Substitutions in a nanobody against sporulation initiation phosphotransferase F

The target is sporulation initiation phosphotransferase F from Pirellulaceae: MRNSEHPIMLITDDDRAFRETMAEVFARRGFEPILAANGDEAIHVAQGTTVHVALFDFHMPERTGLESISACRSLGINIPYILLTGGLDQAIATQAESVEVFSLLEKPVSIQIVTGVVKDAMASHYPWYEAGR

The starting nanobody, numbered sequentially like the target: EVQLVESGGGLVQAGESLRLSCAASGSFYIFLTIGWYRQPPGKQREGVAAIKLFGDTEYAESVKGRFAISKANAKNTVYLQMNSLRPEDTAVYYCKVSGFGREYWGQGTQVTVSS

Every structure and binding outcome discussed here is a computational prediction, not a measurement.

The first variant puts asparagine in place of Ser27 and valine in place of Ile30 in the binder's CDR1 loop, and asparagine in place of Phe54 in CDR2. Its predicted hold on the target is stronger than that of the starting design. Ser27 has no steady contact, whereas Asn27 hydrogen bonds to the target's Asp120 and Gly116 backbone. Val30 keeps isoleucine's packing against target Leu88, Leu104 and Leu105 and adds a backbone-to-backbone hydrogen bond with Leu104, perhaps because a shorter side chain lets the chains approach. Asn54 gives up contact with target Leu88 and Asp89 but hydrogen bonds to Gln90 through its backbone. No single substitution can take the credit, and all three pass into the current lead.

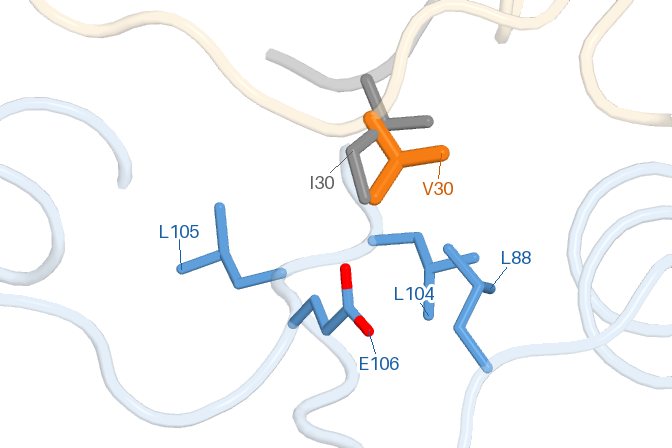
Valine (orange) in place of binder Ile30 (gray), with target Leu88, Leu104, Leu105 and Glu106 in blue. Here and below, any dashes link polar atoms that lie close in one sampled model; the description keeps to bonds found in a majority of the models.

Next come aspartate in place of Asn54 and, in CDR3, tyrosine in place of Phe100 and histidine in place of Arg102. The prediction classes this set as strongly affinity-reducing. Asp54 keeps the contacts with target Gln90, and Tyr100 keeps its packing while adding a hydrogen bond to the target's Ala93 backbone. His102 still meets target Phe102 but loses arginine's hydrogen bond to Ser103. That loss, the new negative charge or a hydroxyl in a largely nonpolar site could each contribute.

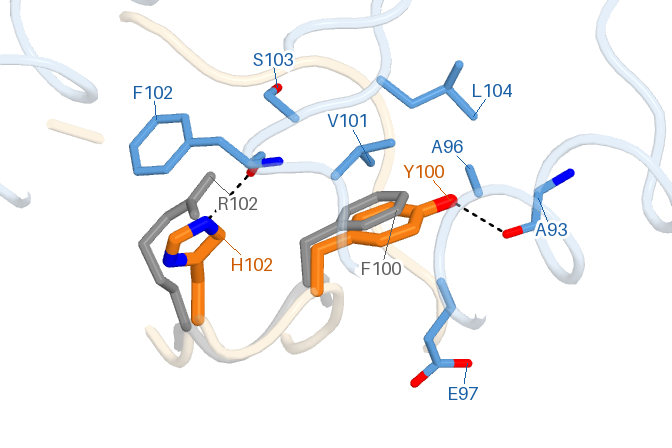
Tyrosine in place of Phe100 and histidine in place of Arg102, near target Ala93, Glu97, Phe102 and Ser103.

Within CDR1, take aspartate in place of Asn27, alanine in place of Tyr29 and leucine in place of Val30. This variant is expected to bind far more weakly than the current lead. It has no reliable placement on the target, so we can reason only from the old contacts. Aspartate might repel target Asp120, alanine removes the ring that lies against Ser103, and leucine may fit poorly beside Leu104.

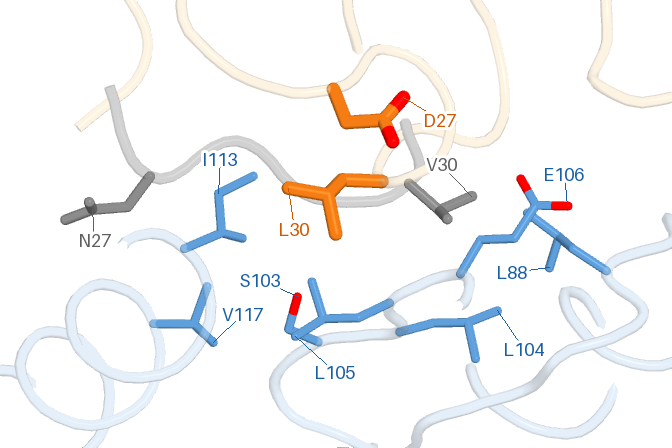
Leucine in place of Val30 and aspartate in place of Asn27, with target Leu88, Leu104, Leu105 and Val117.

Now consider lysine in place of Leu32, in CDR1. Against the current lead, this sharply lowers predicted affinity. Leucine packs against the target's helical Glu97, and lysine forms a salt bridge with it. Meanwhile, binder Phe28 loses target Ile113, and binder Asn54 loses Gln90. An exposed charge pair competes with water, and this one apparently cannot repay the contacts lost elsewhere.

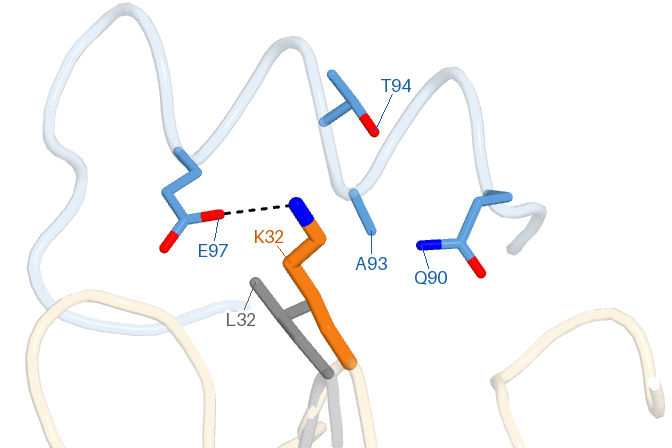
Lysine in place of Leu32, near target Gln90, Ala93, Thr94 and Glu97.

With phenylalanine in place of Tyr29, glycine in place of Asn54 and leucine in place of Arg102, the binder's predicted hold is much weaker. No dependable bound structure emerges. Leucine lacks the polar group with which arginine can bond to target Ser103, and glycine may loosen the loop beside Gln90, but neither explanation is tested separately.

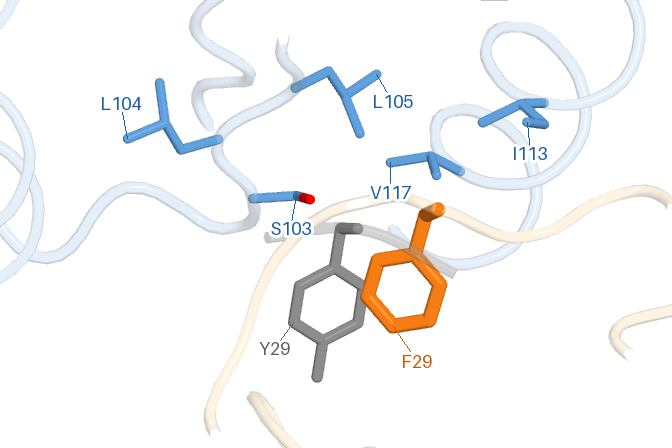
Phenylalanine in place of Tyr29, near target Ser103, Leu105, Ile113 and Val117.

Another variant has tyrosine in place of CDR1's Phe28, isoleucine in place of Val30 and phenylalanine in place of Asn54, the last two restoring starting residues. The combination is computed to be strongly affinity-reducing. Tyr28 leaves target Ile113 for Phe102 and Asp120. Ile30 and Phe54 touch more of the target, yet their backbone hydrogen bonds to Leu104 and Gln90 disappear, as does the bond from binder Arg102 to target Ser103. Extra bulk seems a poor exchange for these bonds.

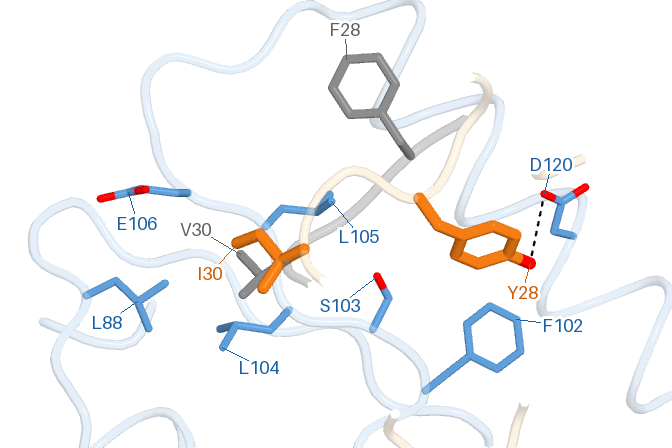
Isoleucine in place of Val30 and tyrosine in place of Phe28, with target Leu88, Phe102, Leu104 and Asp120.

Suppose we have tryptophan in place of Val30, tyrosine in place of Leu32 and isoleucine in place of Arg102. Predicted binding is far weaker than for the current lead. The binder's position is uncertain, so there are no new contacts to read. Large rings may crowd the surfaces at target Leu104 and Glu97, and isoleucine's side chain cannot hydrogen bond.

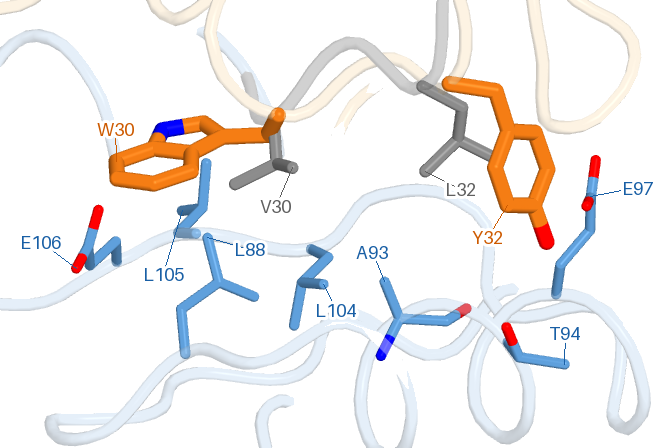
Tryptophan in place of Val30 and tyrosine in place of Leu32, laid onto the earlier design's pose near target Leu88, Glu97 and Leu104.

Glutamine in place of Ile34 in CDR1, together with valine in place of Leu53 in CDR2, raises predicted affinity above the current lead. Neither residue at position 34 makes steady contact with the target. Leu53 touches only target Leu88, whereas Val53 also meets Gln90 and Ala93 on the adjoining helix. The compact side chain may sit more snugly there, although an indirect effect of glutamine remains possible. Both substitutions join the current lead.

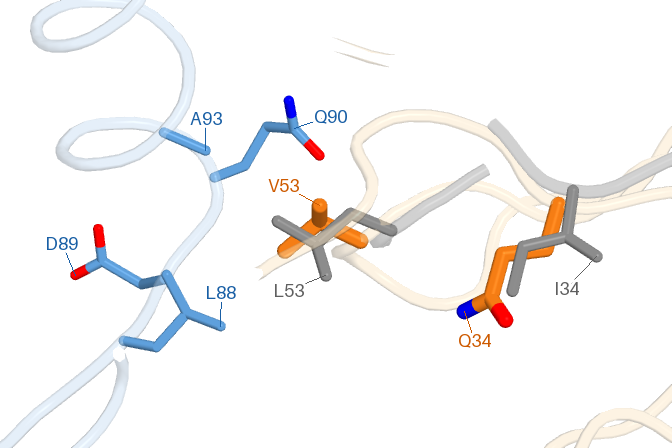
Valine in place of Leu53 and glutamine in place of Ile34, with target Leu88, Gln90 and Ala93.

Return to CDR1 with serine in place of Asn27, tyrosine in place of Phe28 and isoleucine in place of Val30. The modelled hold on the target is much weaker. Serine preserves the hydrogen bonds to target Gly116 and Asp120, but Tyr28 leaves Ile113 and only grazes Val117. Ile30 again lacks the backbone bond to target Leu104, and the binder also loses its contact with Ala93 and its bond to Ser103. Tyr28 and Ile30 appear only as a pair in these variants, so their effects cannot be separated.

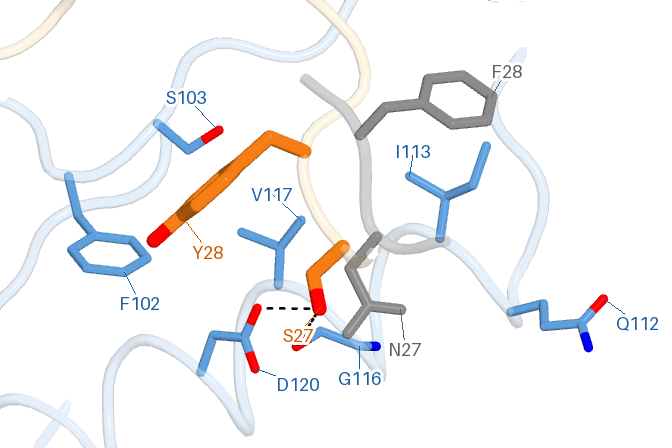
Serine in place of Asn27 and tyrosine in place of Phe28, near target Ile113, Gly116, Val117 and Asp120.

In the same loop, serine in place of Gly26, phenylalanine in place of Tyr29 and serine in place of Leu32 are predicted to be strongly affinity-reducing. The complex cannot be modelled with confidence. Gly26 only brushes target Ile113 but may allow a useful backbone bend, and Ser32 offers less surface to Glu97. Both variants containing Phe29 lack a settled placement, though each carries other substitutions.

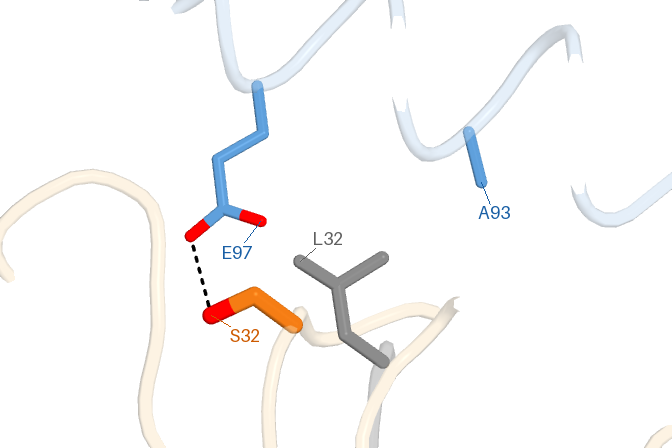
Serine in place of Leu32, near target Ala93 and Glu97.

What about glycine in place of Tyr29? This variant and the current lead are predicted to bind about equally. Packing against target Ser103 gives way to faint contact with Ser103, Leu104, Leu105 and Val117. Binder Asn27 gains target Ile113 and loses its hydrogen bonds to Gly116 and Asp120. Neither the ring nor those bonds appear indispensable, perhaps because the loop can readjust. The current lead keeps Tyr29.

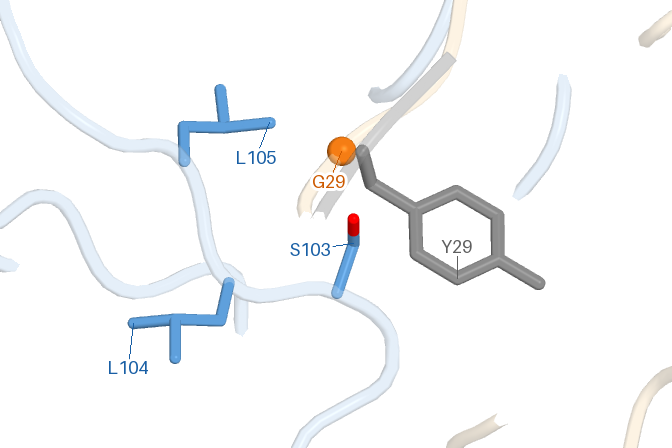
Glycine in place of Tyr29, near target Ser103, Leu104 and Leu105.

Relative to the current lead, leucine in place of Phe28 raises predicted affinity. Phenylalanine packs against target Ile113, while leucine only lightly touches Ile113 and Leu105. These contacts do not explain the gain, though a smaller nonpolar side chain may be easier to accommodate. Leu28 is carried into the current lead.

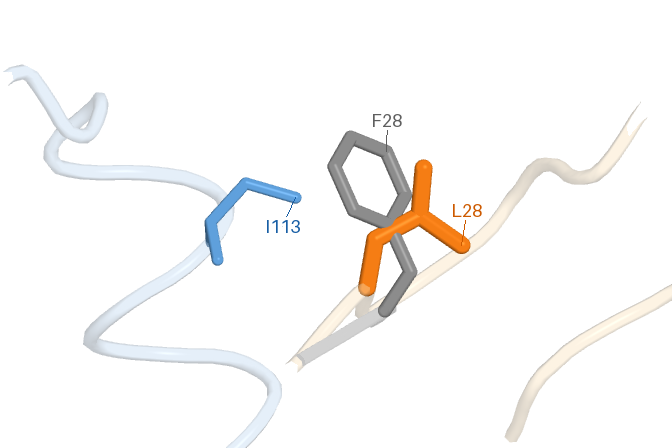
Leucine in place of Phe28, beside target Ile113.

With leucine in place of Val30 and tyrosine in place of Arg102, the expected hold on the target is far weaker. As in the earlier variant containing Leu30, no trustworthy binding arrangement is found. Leucine branches farther from the backbone than valine and may obstruct the approach to target Leu104, while a rigid tyrosine may not reproduce arginine's bonds to target Phe102 and Ser103.

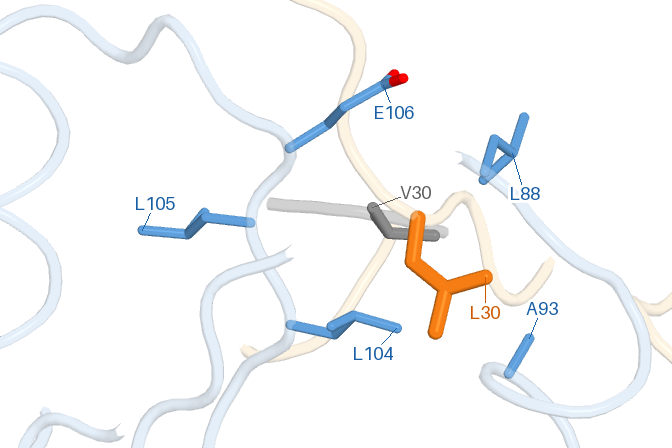
Leucine in place of Val30, near target Leu88, Ala93, Leu104 and Leu105.

Threonine in place of Asn54 with leucine in place of Phe100 is computed to be strongly affinity-reducing. Thr54 touches target Asp89 instead of Gln90. Leu100 gains a backbone hydrogen bond to target Glu97 and contact with Ser103, but loses Ala96, Phe102 and Leu104. Binder Val30 also loses target Leu88 and its backbone bond to Leu104, which suggests that the whole interface shifts.

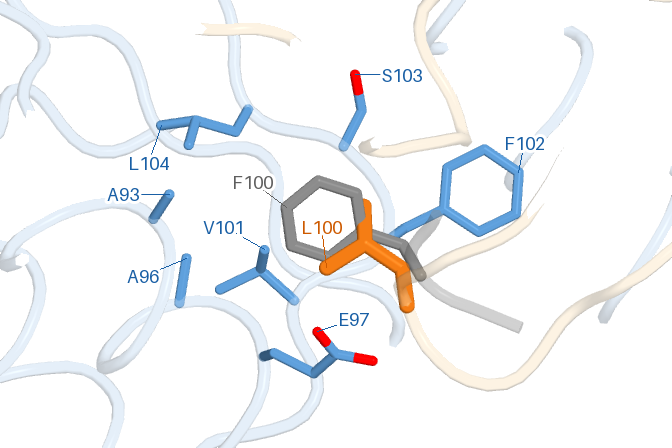
Leucine in place of Phe100, near target Ala96, Glu97, Val101, Phe102 and Leu104.

A variant with methionine in place of Phe100 is predicted to bind far more weakly than the current lead. Methionine retains target Ala96, Glu97, Val101 and Leu104 but loses Phe102, while binder Leu32 gains target Ala93. The contacts change little for so large an effect. A flat, rigid ring probably fills this site better than a flexible chain.

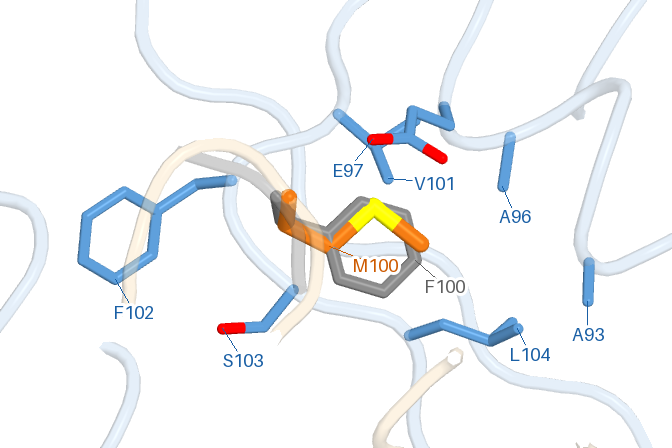
Methionine in place of Phe100, near target Ala96, Glu97, Val101, Phe102 and Leu104.

The best design overall carries Asn27, Leu28, Val30, Gln34, Val53 and Asn54. It has a confidently modelled interface and is predicted to bind far better than the starting nanobody.

Its sequence is: EVQLVESGGGLVQAGESLRLSCAASGNLYVFLTQGWYRQPPGKQREGVAAIKVNGDTEYAESVKGRFAISKANAKNTVYLQMNSLRPEDTAVYYCKVSGFGREYWGQGTQVTVSS

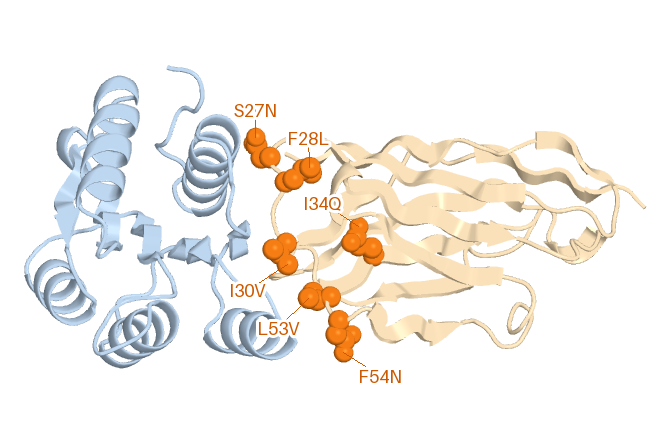
The final complex, with the target pale blue, the binder pale orange and side chains that differ from the start as orange spheres.

The predictions favor a binder that lies close against the target's strand from Ser103 to Leu105. At binder position 30 they favor compact valine, which packs against target Leu88, Leu104 and Leu105 and pairs its backbone with Leu104. At position 100 they favor phenylalanine, spanning target Ala96, Glu97, Val101, Phe102 and Leu104, with Arg102 hydrogen bonding to the target's Phe102 backbone and Ser103. The evidence for Val30 and Arg102 comes only from combined substitutions.

Around this center, the predictions favor modest nonpolar side chains: Leu28 near target Ile113, Leu32 against Glu97 and Val53 against Leu88 and Ala93. Asn27 and Asn54 supply polar contacts at target Asp120 and Gln90, while position 29 tolerates glycine. They argue against lysine at 32 and methionine at 100 and, less directly, against larger residues at 30, tyrosine at 28 and replacing Arg102.